The target is a PAS domain-containing protein from Fusobacteriaceae.

Target sequence: METGFLDKNMLDFIKNILDIDLSKDLIFIKNNNFEYSYVNSVFCDMFNLKIEDVIGKKDKDIFKDKMAILTCQKSDIKAYDLNYLIHEEEIFSKKFRVLKVKINLGNKRDGLLCFAKLDKDNTI

Starting nanobody, numbered sequentially along the chain: QVQLVESGGGLVQAGGSLRLSCAASGSIISIAIAGWYRQAPGKQREVVATSLSGGGTYYADSVKGRFTISRDNDKNTVDLQMNNLKPEDTADYYCRAVITRGHTLLGTYWGQGTQVTVSS

Here is the predicted structure of the unmutated complex.
Amino acid sequence: METGFLDKNMLDFIKNILDIDLSKDLIFIKNNNFEYSYVNSVFCDMFNLKIEDVIGKKDKDIFKDKMAILTCQKSDIKAYDLNYLIHEEEIFSKKFRVLKVKINLGNKRDGLLCFAKLDKDNTI
Amino acid sequence: QVQLVESGGGLVQAGGSLRLSCAASGSIISIAIAGWYRQAPGKQREVVATSLSGGGTYYADSVKGRFTISRDNDKNTVDLQMNNLKPEDTADYYCRAVITRGHTLLGTYWGQGTQVTVSS
Repeated sequence: METGFLDKNMLDFIKNILDIDLSKDLIFIKNNNFEYSYVNSVFCDMFNLKIEDVIGKKDKDIFKDKMAILTCQKSDIKAYDLNYLIHEEEIFSKKFRVLKVKINLGNKRDGLLCFAKLDKDNTI
Repeated sequence: QVQLVESGGGLVQAGGSLRLSCAASGSIISIAIAGWYRQAPGKQREVVATSLSGGGTYYADSVKGRFTISRDNDKNTVDLQMNNLKPEDTADYYCRAVITRGHTLLGTYWGQGTQVTVSS
């Protein structure tokens, strides 16, 4: 399979994820029904959520912004179709550099491992 | 407990080849993202190749066309085939991986490194 060509900014993003302690980025895993199965503390702190209110839930169950929900759903579907996705997303008026990777959850089930880094240049 | 162990380094003549292997140990794990890095004396560590579990691969311009990253998910290994080696490829080579177990992110891990020396 041909790997996708990434521009220099996205290649630098992947390099930074491999070099950076993952406790500093937004990190989450969604199962094949797009339910959260893992979130890190950065995720919970940024969205002011408790982990027990996130695990097992979908975006529509935990977020109220319909545009944010739609954006996440579209990128999740695209990541499944392509097996990975590297792009920028704007959610809650903030820009994120995002990597989504299809992973094996065991027993022939797939999931998405997602990383999102907030772009500091686009915030006040 | 996860450990990454590199092997395959050594001394090789310019124009030669080496195959580095990175083995991830641990019960029922998956390598979500892997990368090979290198650090030459007096230089900063740089990524030379990356592999995503979904099939995306990336190479530094200095090694593109000469190095190939590959993975074996059954053995939990990530290999770097290095062809047409140059003295400039002399460095310590390190494996790094993002490891999951089912629905859990276990973390990111470094190997201890393997030395590659390319003589002219």

All structures are computed rather than measured, and each change in binding reflects a model's prediction for that variant's interface.

## Candidate 1: alanine 32 to isoleucine

The binder's Ala32, in CDR1, only grazes the target's Val101, Ile103 and Leu113. By the model's reckoning, the isoleucine variant is a much weaker binder than the starting design, which remains the baseline. Ile32 packs against all three residues, while the binder's Tyr58 leaves target Leu11 for Tyr84 and Ile86. The added bulk may shift the binder despite the matching hydrophobic chemistry.

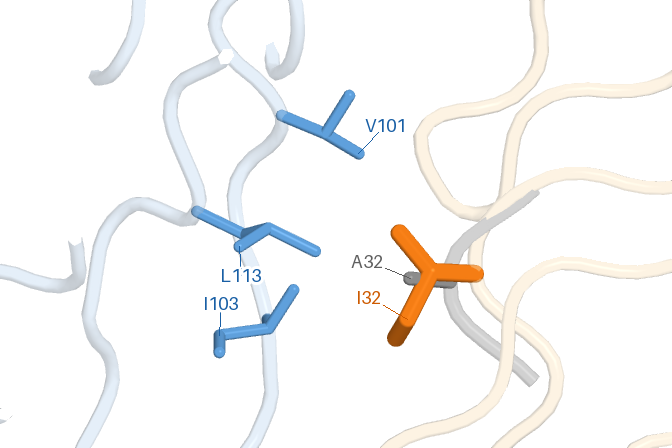
Alanine 32 to isoleucine beside target Val101, Ile103 and Leu113, with the old side chain gray, the new one orange and target residues blue. Only one of the repeated predictions is pictured each time, with dashes for its possible hydrogen bonds; the text goes by what most predictions agree on, which may be fewer bonds.

## Candidate 2: alanine 32 to glutamate

This mutation places a negative charge where Ala32 lies near the same hydrophobic strand residues. Predicted binding deteriorates sharply against the baseline. The binder adopts a different pose, in which Glu32 packs against and hydrogen-bonds to target Tyr84. The original site probably cannot accommodate a larger, charged side chain.

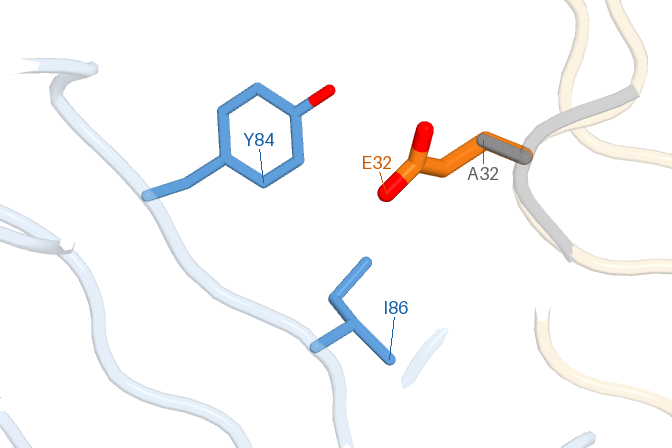
Alanine 32 to glutamate with target Tyr84 and Ile86, the old binder laid onto the new pose.

## Candidate 3: threonine 104 to asparagine

The binder's Thr104, in CDR3, makes only marginal contact with target Ile29. Following the mutation, the binder is predicted to bind more tightly, and this candidate becomes the baseline. Asn104 is just as peripheral. Elsewhere, the binder's Arg96 gains a hydrogen bond to the backbone of target Ile20, while some packing against target Leu11 and Leu18 disappears. These contacts do not clearly explain the gain.

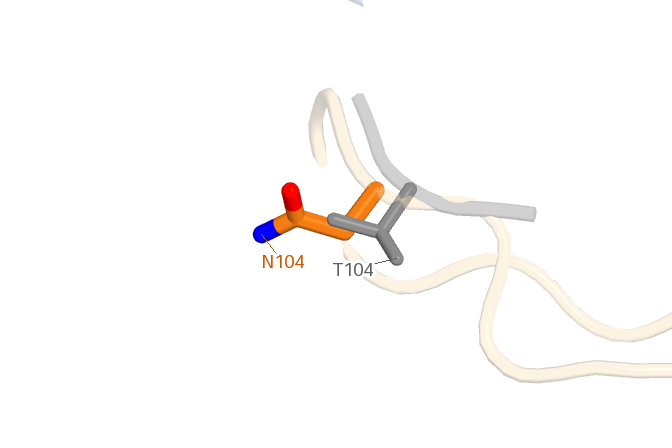
Threonine 104 to asparagine, with no target residue close enough to be drawn.

## Candidate 4: threonine 50 to glycine

The binder's Thr50, in CDR2, packs against the target's helical Leu18. With glycine here, binding is expected to decrease, so the baseline stands. Gly50 has no stable target contact, and new contacts from the binder's Thr57, Tyr58 and Arg96 do not compensate. Removing the side chain probably leaves a gap against the helix and may also loosen CDR2.

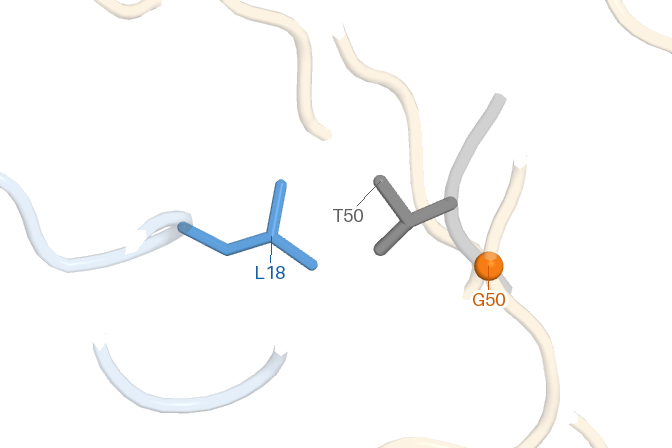
Threonine 50 to glycine beside target Leu18.

## Candidate 5: threonine 108 to serine

The binder's Thr108, in CDR3, rests against target Leu22. The serine variant should, according to the model, bind more avidly, and it becomes the baseline, retaining Asn104. Ser108 hydrogen-bonds to the backbone of target Leu18 and packs against Ile20. The binder's Ile33 also moves from target Val101 to Leu18 and Leu99. Losing the methyl group plausibly lets the hydroxyl reach the backbone at the end of the helix.

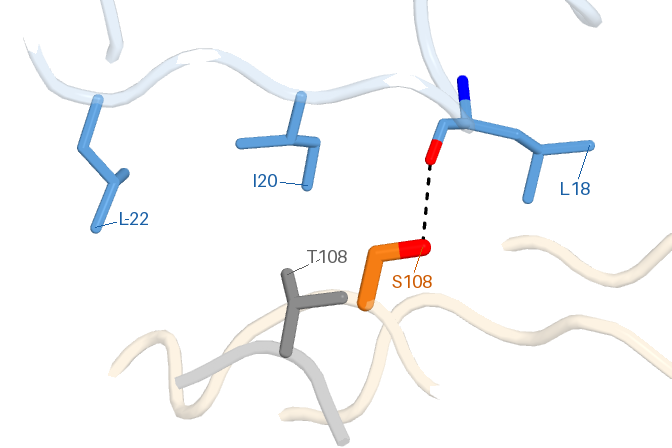
Threonine 108 to serine with target Leu18, Ile20 and Leu22.

## Candidate 6: serine 53 to aspartate

The binder's Ser53, in CDR2, hydrogen-bonds to the backbone of Lys102 on a target strand. The model rates the aspartate variant a far weaker binder than the baseline, and it is set aside. No reliable pose emerges, so its contacts cannot be read. A carboxylate is bulkier than a hydroxyl and normally cannot donate a hydrogen bond, either of which could disturb this backbone pairing.

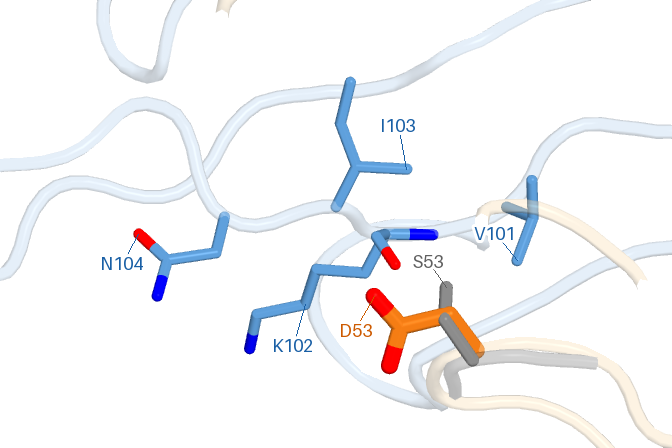
Serine 53 to aspartate near target Val101, Lys102, Ile103 and Asn104, the variant laid onto the baseline's pose.

## Candidate 7: serine 53 to threonine

Threonine keeps a hydroxyl where Ser53 bonds to the target's Lys102 backbone, and adds a methyl group. Computed binding declines, and the baseline keeps serine. Thr53 loses the hydrogen bond and merely brushes target Asn83, Tyr84, Val101 and Lys102. Together with the aspartate result, this suggests a tight site that needs a small, precisely oriented hydroxyl.

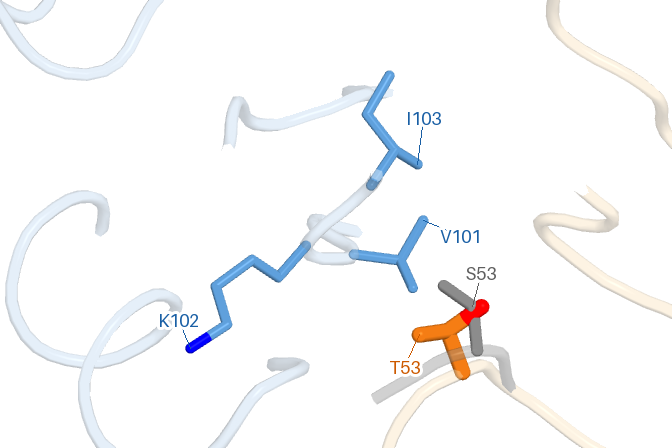
Serine 53 to threonine beside target Val101, Lys102 and Ile103.

## Candidate 8: leucine 105 to proline

The binder's Leu105, in CDR3, packs against target Ile27 and Tyr38. After the change to proline, the binder is predicted to bind about as tightly as the baseline, which keeps leucine. Pro105 retains the Tyr38 contact and exchanges Ile27 for target Leu22. The loop apparently tolerates a rigid ring, perhaps because it still presents a nonpolar surface.

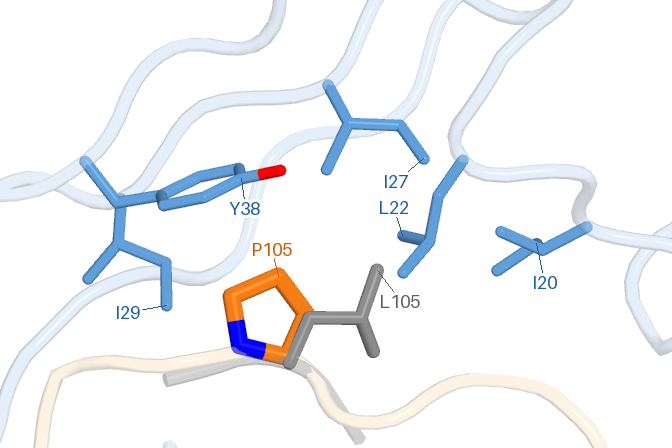
Leucine 105 to proline with target Ile20, Leu22, Ile27, Ile29 and Tyr38.

## Candidate 9: isoleucine 33 to aspartate

The binder's Ile33, in CDR1, packs against target Leu18, Leu99 and Phe115, where helix meets strands. With aspartate in its place, binding is expected to fall far below the baseline, and the mutation is dropped. The model cannot place this variant with confidence. Burying a charge among these nonpolar side chains would cost hydration as well as packing, which is the likely cause.

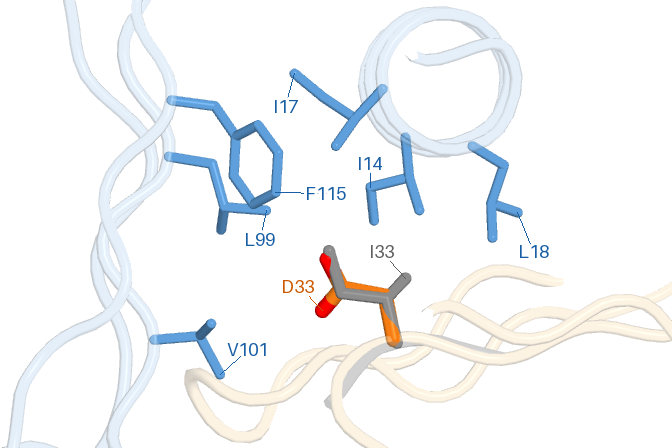
Isoleucine 33 to aspartate near target Ile14, Ile17, Leu18, Leu99, Val101 and Phe115, the variant laid onto the baseline's pose.

## Candidate 10: arginine 96 to serine

The binder's Arg96, in CDR3, packs against target Leu18 and Asp19, hydrogen-bonds to the Leu18 backbone and forms a salt bridge with Asp19. In the prediction, the serine variant binds much less avidly than the baseline and is not kept. Ser96 retains only the packing against Leu18. It seems to lack both the reach and the charge that this end of the helix favors.

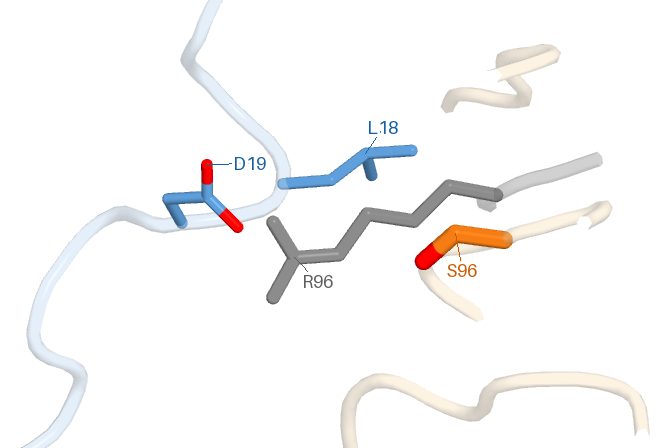
Arginine 96 to serine beside target Leu18 and Asp19.

## Candidate 11: arginine 96 to glutamine

Glutamine offers a fairly long, neutral hydrogen-bond donor where Arg96 engages target Leu18 and Asp19. By the model's estimate, this variant is a much weaker binder, and the baseline keeps arginine. Gln96 preserves the packing and backbone hydrogen bond with Leu18 but loses Asp19. Both replacements give up the salt bridge, which points to that charge pair as a major contribution.

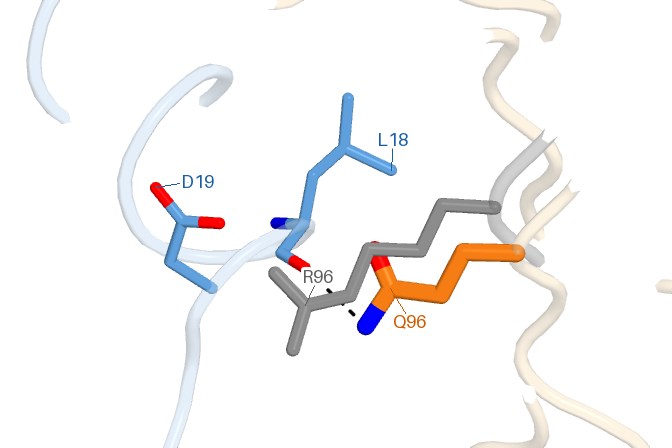
Arginine 96 to glutamine beside target Leu18 and Asp19.

## Candidate 12: alanine 32 to methionine

Methionine brings a flexible, nonpolar side chain to the spot where the binder's Ala32 skims target Val101, Ile103 and Leu113. Modelled binding drops steeply, leaving the baseline unchanged. Met32 packs against Ile103 and Leu113, but the binder's Tyr58 loses target Asp7 and its Ser108 loses target Ile20. Branched, charged and flexible replacements all fare badly here, so size is the likely constraint.

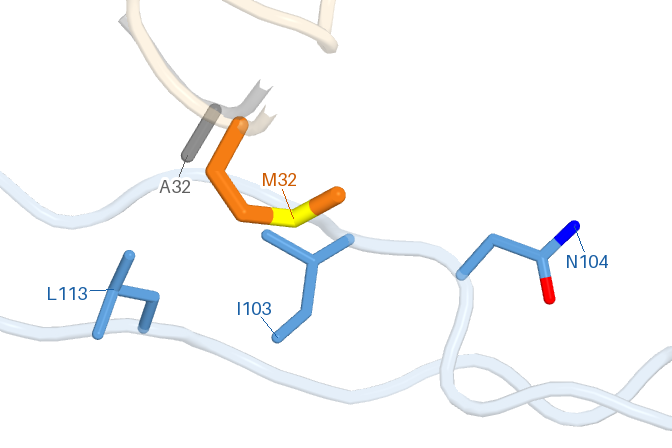
Alanine 32 to methionine with target Ile103, Asn104 and Leu113.

## Candidate 13: tyrosine 58 to arginine

The binder's Tyr58, in CDR2, packs against the target's helical Asp7, Met10, Leu11 and Ile14 and against Ile86 on a strand. It also hydrogen-bonds to target Tyr84. With arginine, the binder is predicted to bind far less tightly, and tyrosine stays. No dependable pose is found. Although Asp7 offers an opposite charge, this mostly hydrophobic site probably needs the aromatic ring and its hydroxyl.

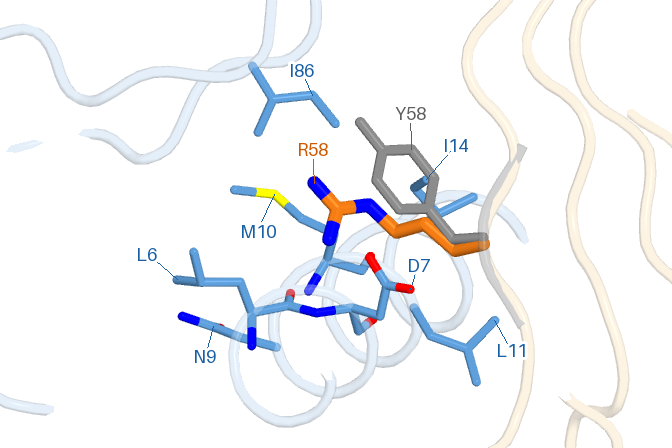
Tyrosine 58 to arginine near target Leu6, Asp7, Asn9, Met10, Leu11, Ile14 and Ile86, the variant laid onto the baseline's pose.

## Candidate 14: serine 108 to alanine

The binder's Ser108 bonds to the backbone of target Leu18 and packs against Ile20. Once its hydroxyl is removed, binding is expected to decrease, so the baseline retains serine. Ala108 makes no lasting target contact, and the binder's Thr50 loses target Leu11 and Ile14. Serine's advantage over both threonine and alanine therefore seems to come from an unhindered hydroxyl rather than small size alone.

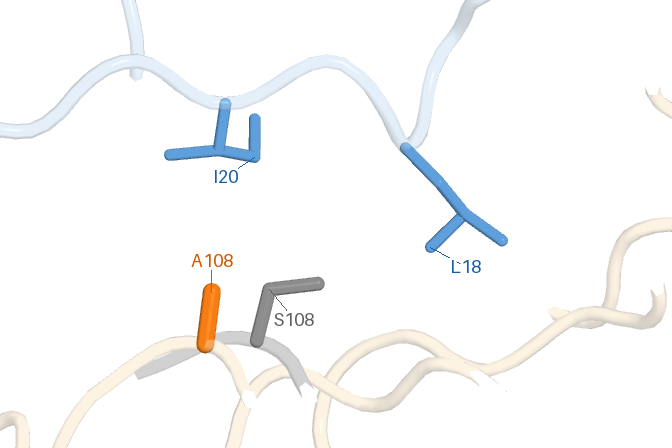
Serine 108 to alanine beside target Leu18 and Ile20.

## Candidate 15: histidine 103 to glycine

The binder's His103, in CDR3, hydrogen-bonds to target Ser37 and packs against both Ser37 and the target's Leu105. The glycine variant should bind less avidly than the baseline, the model indicates, and it is not adopted. Gly103 still bonds to Ser37 through its backbone, but the packing is gone. The ring probably supplies useful contact, and glycine may also make the loop more mobile.

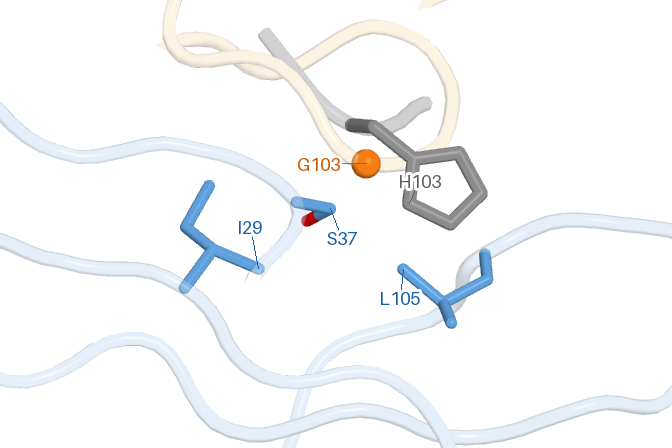
Histidine 103 to glycine with target Ile29, Ser37 and Leu105.

## The best design and what the target favors

The best design is candidate 5, which combines threonine 104 to asparagine with threonine 108 to serine. It has a confidently modelled interface and is predicted to bind far better than the starting nanobody.

Final sequence: QVQLVESGGGLVQAGGSLRLSCAASGSIISIAIAGWYRQAPGKQREVVATSLSGGGTYYADSVKGRFTISRDNDKNTVDLQMNNLKPEDTADYYCRAVITRGHNLLGSYWGQGTQVTVSS

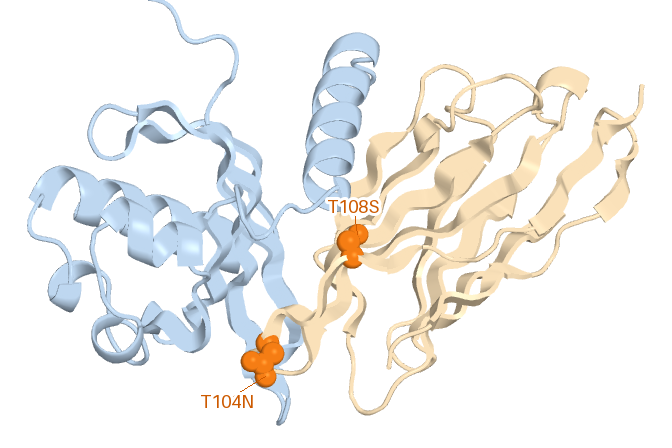
The final complex, with the target pale blue, the binder pale orange and the side chains that differ from the start as orange spheres.

The predictions favor a binder that covers the hydrophobic surface between the target's helix and strands. The binder's Ile33 supplies a nonpolar side chain for target Leu18, Leu99 and Phe115. Its Tyr58 lays an aromatic ring against target Met10, Leu11, Ile14 and Ile86 while bonding to Tyr84, and its Thr50 adds packing along the helix.

The favored polar contacts are specific. On the binder, position 96 needs arginine's positive charge and reach for target Asp19. Positions 53 and 108 prefer serine, bonded to the backbones of target Lys102 and Leu18 respectively, and position 103 prefers histidine to glycine against target Ser37. Binder position 105 accepts leucine or proline, while asparagine is favored over threonine at 104 for unclear reasons.

The predictions argue against enlarging the binder's Ala32, placing aspartate at 33 or 53 or arginine at 58, removing the charge at 96, replacing either key serine with threonine, and stripping the contacting side chains from positions 50, 103 or 108.